# Tuning a minibinder against a Desulfonatronovibrio host attachment protein

The target is a host attachment protein from Desulfonatronovibrio, or possibly one domain of it: MRRSFMETIWVLAADNSRARVFETTKRTALEKEIETLVHPAGRQSAQEITDDRPGRSQHPSGGEKRVAFTPTVDPKKYEAQQFARSLAEILNKGASNNKFEKLYIIAPPSLLGMLRSELNAQTQKKVIKELDKNLAQLKMEEIRKHLPEYM

The starting design is a minibinder of 72 residues: MSEEEKLRAQLVRRLPELEAFLAQGEELSREELRQILEELQYIEDKMRKMGDRRSYRMAVRLIARARALLAQ

Folding the sequences together gives this model.
């Protein structure tokens, strides 16, 4: 069986605002950005409402008119988890369709943790390195400098 | 291991892989040959700077083979 020389490498660079996927067949350079996801319009109103009720949220056990469904889930965490699921779906689908052979992930630690829980085994086997950095806003050339010199 | 030592080990392991690709000869496209040559030239330079004489000499030999295939 002829072995293909042209292995495809994907690099995910993500933060809480967006995710960018870069693709290359070169070991020392990134060639193009193939995907950009923007974090869905957030729950700014929900966060503002939460911040707007400091006294109510601090009533220890005898909440008077306390909202019975004060969520136990932090709205920011919920939105970050949904973002991580969307990212994982792209990566899992790419792995399943053999769109890449190697994957590098660059994201803040909390997002990395959520991605790990959402990536399937096939995708996780292709992860070469994870960097707990926030580089998603940098130009592709600058992001490349943070990855191993030879991918 | 240091980052330099990791890189050296990685490139040393890559050389036999590139040799195996070059063994495909005529089945390689000219674009594939050019990219193999580019990798080999990178490895040659790194092995020379790191003082890895054995790996350097292997890279030089494979470069000559890649160039011969490109010339045909």
């Amino acid at each position: 069986m002829r072995r293909s020389f042209m292995e495809t490498i994907w690099v995910l660079a993500a933060d809480n605002s967006r995710a960018r996927v870069f693709e290359t067949t070169k070991r020392t350079a990134l060639e193009k950005e193939i995907e950009t996801l923007v974090h869905p319009a957030g729950r700014q109103s929900a966060q503002e409402i939460t911040d707007d009720r400091p006294g109510r949220s601090q009533h220890p056990s005898g909440g008077e008119k306390r909202v019975a469904f004060t969520p136990t889930v932090d709205p920011k965490k919920y939105e970050a988890q949904q973002f991580a699921r969307s990212l994982a779906e792209i990566l899992n689908k790419g792995a399943s369709n053999n769109k890449f052979e190697k994957l590098y992930i660059i994201a803040p630690p909390s997002l990395l943790g959520m991605l790990r829980s959402e990536l399937n085994a096939q995708t996780q086997k292709k992860v070469i390195k994870e960097l707990d950095k926030n580089l998603a806003q940098l130009k592709m050339e600058e992001i490349r400098k943070h990855l191993p010199e030879y991918m | 291991m240091s980052e330099e030592e990791k890189l050296r080990a990685q490139l040393v392991r890559r050389l036999p892989e590139l040799e195996a690709f070059l063994a495909q000869g005529e089945e390689l496209s000219r674009e594939e040959l050019r990219q193999i040559l580019e990798e080999l030239q990178y490895i040659e330079d790194k092995m020379r700077k790191m003082g890895d004489r054995r790996s350097y000499r292997m890279a030089v030999r494979l470069i000559a083979r890649a160039r011969a295939l490109l010339a045909q």

The site is made of target loops. One stretch, R2 to M6, places two arginines beside the hydrophobic F5 and M6. Another, T25 to T28, carries the positively charged K26 and R27, while E149 and Y150 come from the far end of the chain. The binder meets these loops mainly with its first two helices.

Every structure and effect described here is computed, and none has been confirmed by experiment. Each mutant is made from, and compared with, the best design so far, called the working design.

## 1. E39K

Binder E39, on helix 2, rests against target F5 and R27 and hydrogen bonds to target Y150. The E39K mutant is predicted to bind less tightly than the working design. It has no reliable placement on the target, plausibly because lysine brings a positive charge up to target R27.

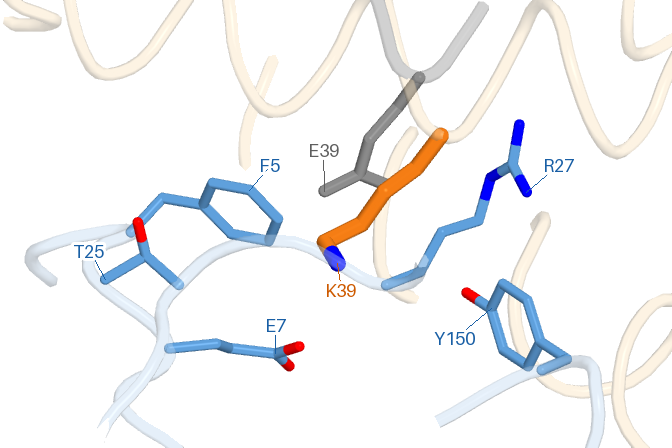
E39K, with the old side chain in gray, the new one in orange, and target residues including F5, R27 and Y150 in blue. The close-ups each come from a single predicted structure, whose polar contacts are dashed; the text counts only contacts that most of the models share.

## 2. L11Y

Binder L11, on helix 1, touches target Y150. After L11Y, predicted affinity falls, and the binding geometry becomes uncertain. Tyrosine may be too bulky or too polar for the space leucine fills.

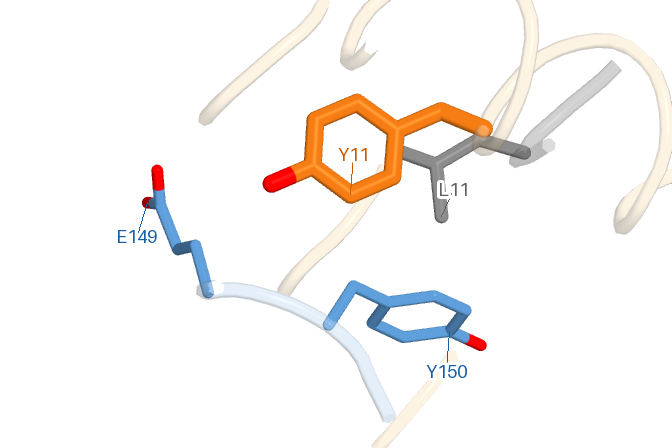
L11Y beside target E149 and Y150.

## 3. L18R

Further along helix 1, binder L18 lies against target F5. In the prediction, L18R seems to diminish affinity. No dependable pose emerges, but a charged side chain is probably a poor replacement for leucine in this hydrophobic contact.

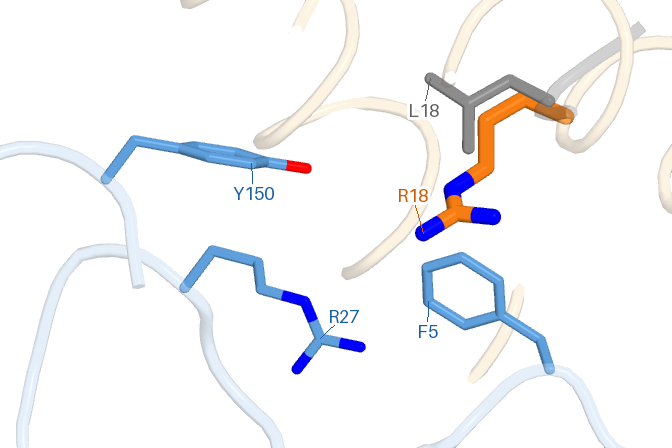
L18R with target F5, R27 and Y150.

## 4. L7R

Binder L7 is another helix 1 contact for target Y150. The L7R mutant is expected to be a weaker binder than the working design. Its contacts cannot be assigned with confidence, though the loss of a compact, nonpolar neighbor for the target's ring is a reasonable explanation.

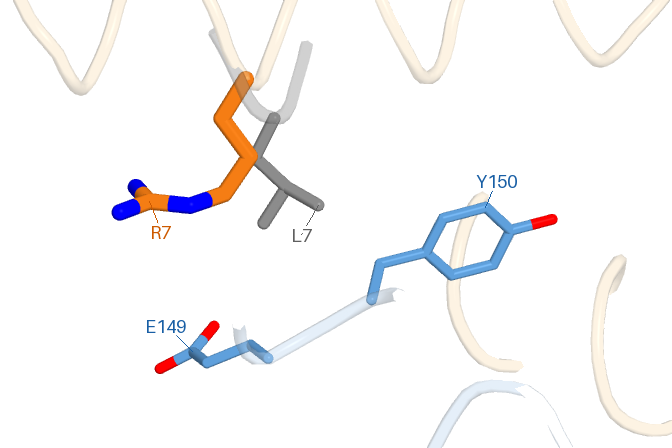
L7R near target E149 and Y150.

## 5. E27Q

Binder E27 sits in the loop between helices 1 and 2, where it just grazes target R2. The binder bearing E27Q performs like the working design in the prediction, so the mutation is set aside. Q27 finds no lasting contact, and binder Q24 loses its hydrogen bond to the backbone of target R3. Neither interaction appears to matter much.

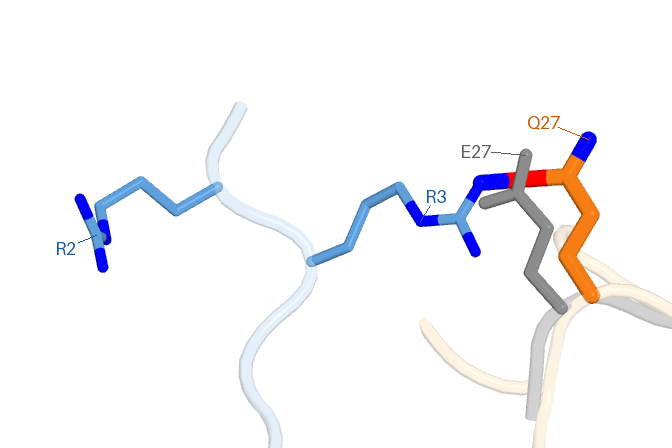
E27Q with target R2 and R3.

## 6. E32M

On helix 2, binder E32 forms a salt bridge with target R2 and leans on target M6. The E32M mutant is predicted to bind about as tightly as the working design and is not kept.

M32 only brushes target M6. Binder L18 and Q35 let go of target F5, and binder Q24 loses its bond to the target backbone. In exchange, binder F21, Q35 and E39 gain interactions with target M6, T25 and Y150, respectively. These gains may offset the losses, so the tie need not mean the salt bridge is worthless.

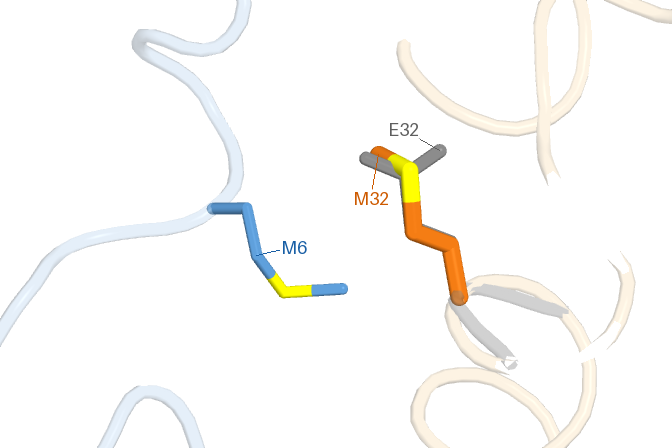
E32M beside target M6, with the old binder laid onto the new pose.

## 7. Y42F

Binder Y42, on helix 2, nestles against target T28, E149 and Y150 and hydrogen bonds to that glutamate. With Y42F, which removes the hydroxyl, predicted affinity improves.

F42 keeps the same neighbors without the hydrogen bond, and binder Q35 gains one to target T25. The ring seems to be the useful part: a hydroxyl must shed water to enter an interface, and its bond may not repay that cost here. Y42F joins the working design.

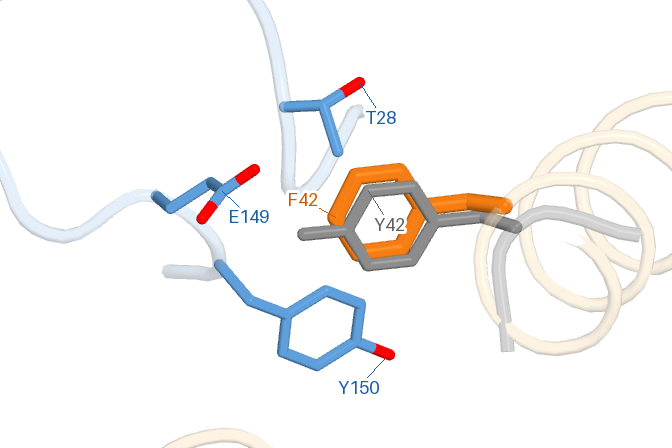
Y42F among target T28, E149 and Y150.

## 8. Q24D

In the working design, binder Q24 on helix 1 makes only glancing contact with target R2 and R3. Q24D seems to leave predicted affinity intact and is not adopted. D24 has no steady partner, perhaps because it sits too far from the arginines to pair with them.

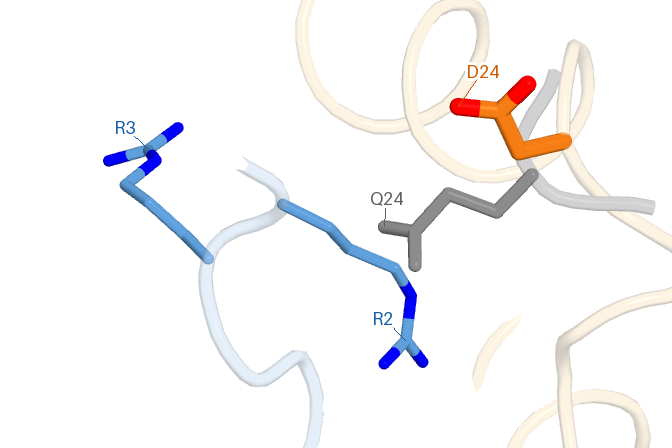
Q24D near target R2 and R3.

## 9. E38I

Binder E38, on helix 2, forms a salt bridge with target K26. The E38I mutant is modelled as a weaker binder than the working design. Its position on the target is unresolved, but isoleucine cannot supply the charge pairing, which is the likely cost.

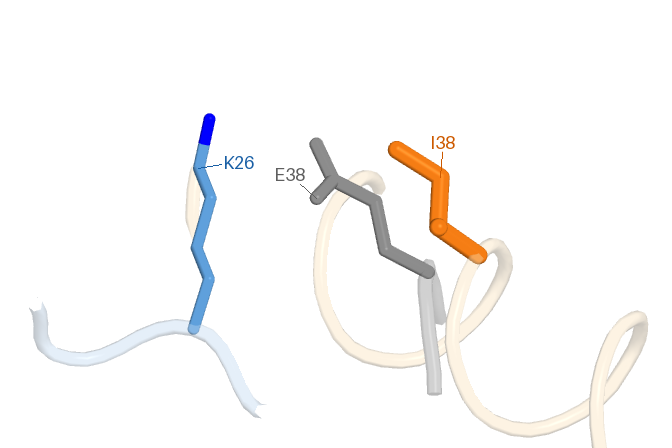
E38I opposite target K26.

## 10. F21M

The ring of binder F21, on helix 1, lies along target R3, S4 and F5. The binder bearing F21M roughly matches the working design in computed binding, and phenylalanine stays.

M21 contacts only target F5. That residue loses binder L18, Q35 and I36 as neighbors but gains binder Q24, while binder E39 settles against target Y150. The interface may be rearranging enough to accommodate the flexible methionine.

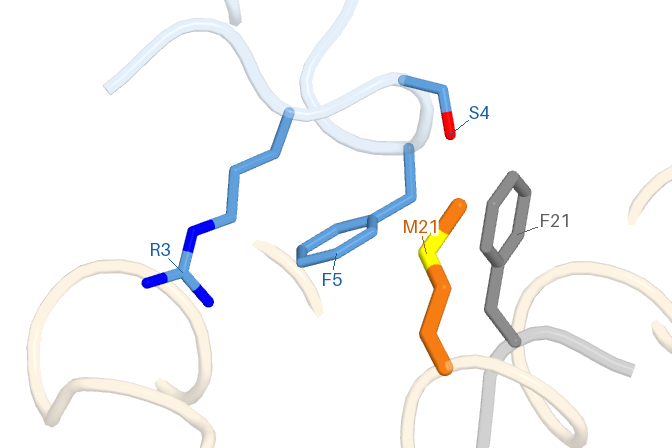
F21M alongside target R3, S4 and F5.

## 11. E38V

This mutation puts valine in place of binder E38, the salt bridge partner of target K26. The mutant is predicted to bind less tightly than the working design, with no trustworthy pose. As with isoleucine, the missing charge is the main suspect, although both replacements also branch close to the backbone, which helices tend to disfavor.

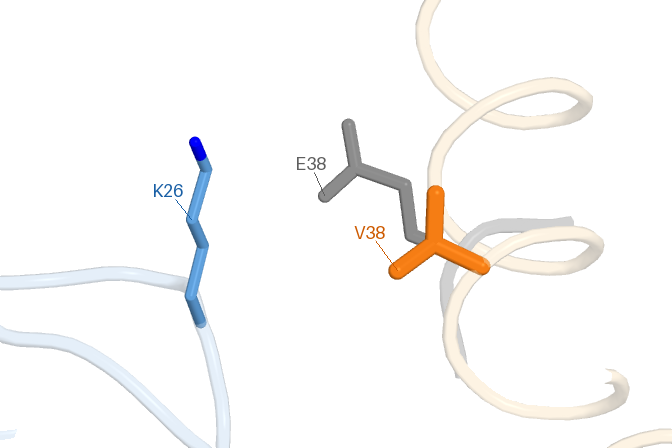
E38V opposite target K26.

## 12. Q24E

Binder Q24, at the fringe of target R2 and R3, now becomes an acid of the same length. Predicted affinity after Q24E is essentially unchanged, so glutamine remains. E24 only skims target R2. Both acids tried here suggest that merely being near an opposite charge brings little benefit.

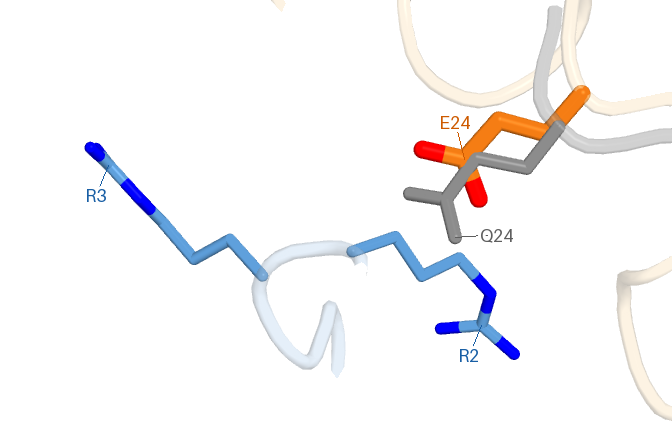
Q24E near target R2 and R3.

## 13. E39D

Binder E39 contacts target F5 and R27 and hydrogen bonds to target Y150. Aspartate keeps its charge on a side chain one carbon shorter. E39D seems to enhance predicted affinity by a large margin.

D39 retains the hydrogen bond and also presses against target Y150. Elsewhere, binder L7 reaches target E149, binder R14 rests on target Y150, and binder E32 hydrogen bonds to the backbone of target F5. The shorter acid may let both helices seat more snugly. E39D is carried forward with Y42F.

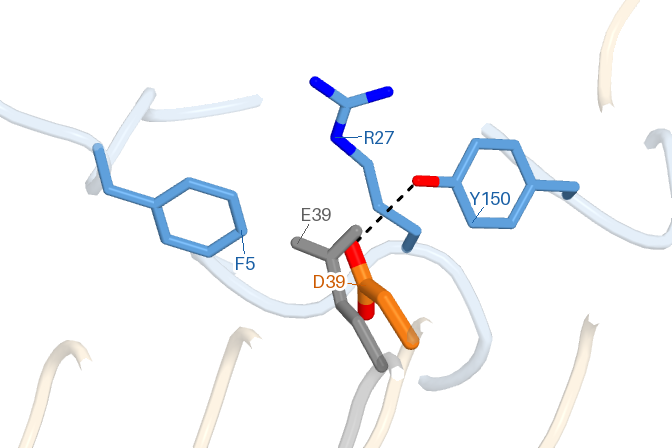
E39D with target F5, R27 and Y150.

## 14. E31A

Binder E31, on helix 2, touches target M6 in the working design. The binder bearing E31A is computed to perform about as well, and the mutation is left out. Alanine scarcely reaches target M6, suggesting that this contact contributes little.

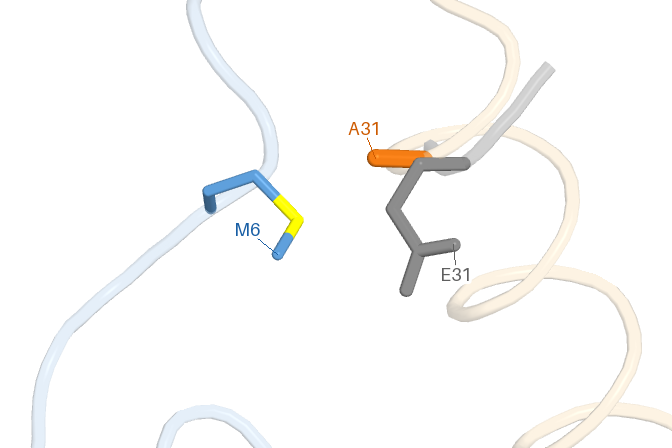
E31A beside target M6.

## 15. E32K

Binder E32 now has a salt bridge to target R2, a hydrogen bond to the backbone of target F5, and close contact with target F5 and M6. The E32K mutant is predicted to bind far less tightly than the working design. K32 keeps only its contact with target F5. Lysine cannot accept the hydrogen bond and probably repels the target's arginine.

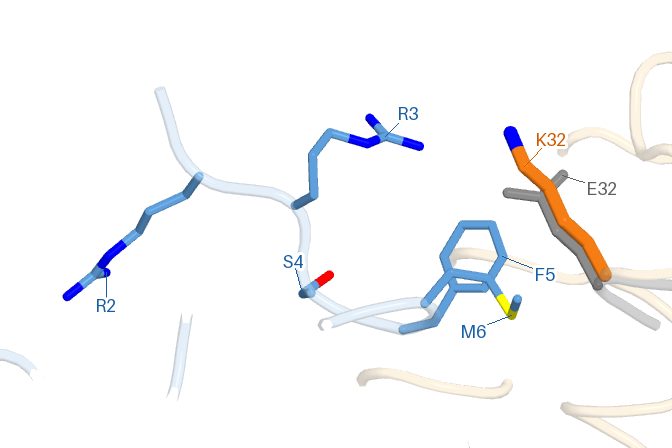
E32K with target R2, R3, S4, F5 and M6.

## 16. E32A

Here alanine replaces binder E32, trimming the side chain that engages target R2, F5 and M6. Predicted affinity after E32A drops sharply, and no convincing bound arrangement appears.

Losing the acid seems costly even without added repulsion. Methionine was tolerated in an earlier design, but that was before E32 gained its bond to the target backbone, which may explain the difference.

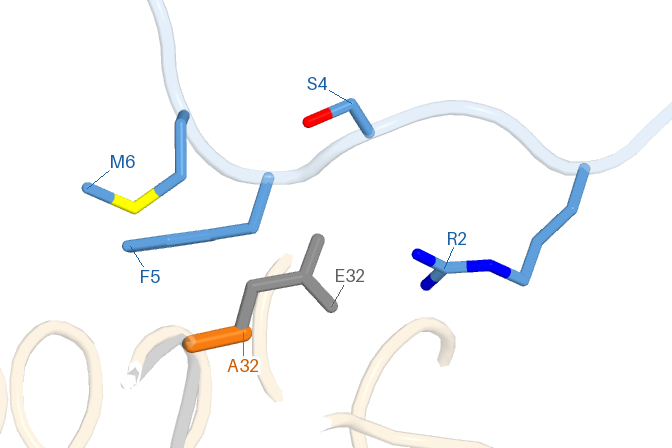
E32A laid onto the earlier design's pose, with target R2, S4, F5 and M6.

## 17. F21L

Binder F21 still spans target R3, S4 and F5. F21L appears to diminish predicted affinity. Leucine reaches only target F5, so it probably covers too little of the loop. Methionine lost the same contacts without penalty, but in an earlier design and with gains elsewhere that leucine does not show.

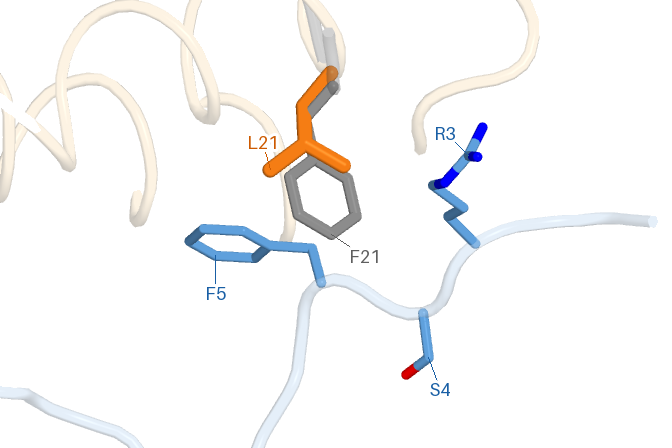
F21L alongside target R3, S4 and F5.

## 18. R14M

Binder R14, on helix 1, touches and hydrogen bonds to target Y150, and lies near target R27, which is also positive. The R14M mutant is predicted to be a stronger binder than the working design.

M14 stays against target Y150 without the hydrogen bond. Binder D39 gains a salt bridge to target R27 and contact with target F5, and binder E32 meets target S4. Removing the positive charge likely relieves repulsion and frees the target's arginine to pair with the aspartate. R14M enters the working design.

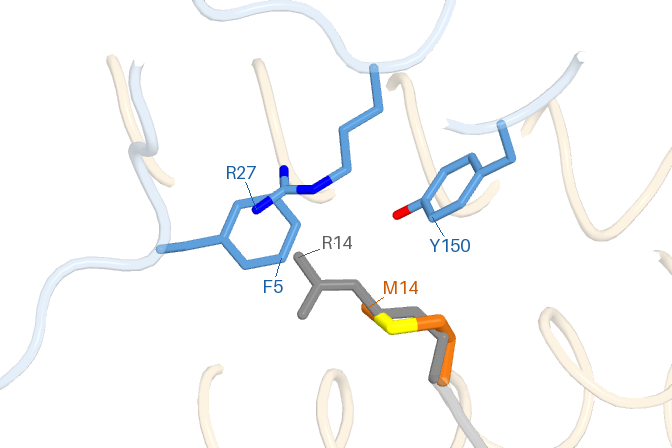
R14M with target F5, R27 and Y150.

## 19. E27Y

Binder E27, in the loop, now hydrogen bonds to target R2 through its own backbone. The binder bearing E27Y is predicted to perform like the working design, so glutamate stays. Y27 makes only faint contact with target R2. As with glutamine, the choice of side chain seems to matter little here.

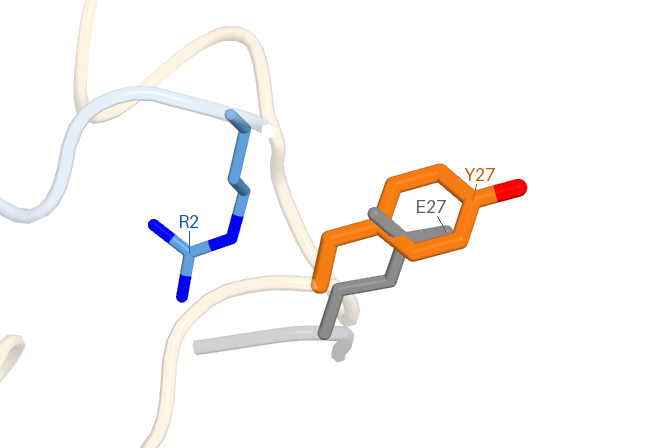
E27Y near target R2.

## What this target wants from a binder

The best design combines R14M, E39D and Y42F and is predicted to bind far better than the start: MSEEEKLRAQLVRMLPELEAFLAQGEELSREELRQILEDLQFIEDKMRKMGDRRSYRMAVRLIARARALLAQ

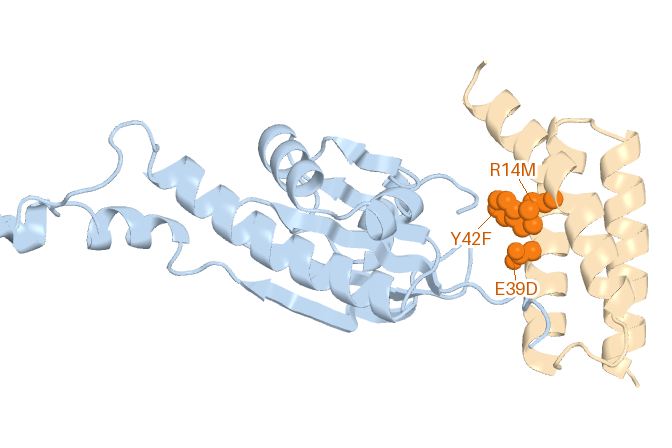
The final complex, with the target in pale blue, the binder in pale orange, and the side chains changed by R14M, E39D and Y42F as orange spheres.

The predictions favor well-placed acids on helix 2: binder E32 for target R2 and the nearby backbone, binder E38 for target K26, and the short D39 for target R27 and Y150. At binder position 39, length matters as well as charge.

They also favor nonpolar side chains around the target's aromatic rings. Binder L7, L11, M14 and F42 cover the patch at target E149 and Y150, while binder L18 and F21 flank target F5, with phenylalanine the safest choice at 21. Other modelled contacts, from binder Q10, E17, Q35, I36 and K46, remain untested by mutation.

The predictions argue against positive charge at binder positions 7, 14, 18, 32 and 39, tyrosine at 11, leucine at 21, alanine at 32, and isoleucine or valine at 38. Binder positions 24, 27 and 31 tolerate the substitutions tried but show no predicted gain from them.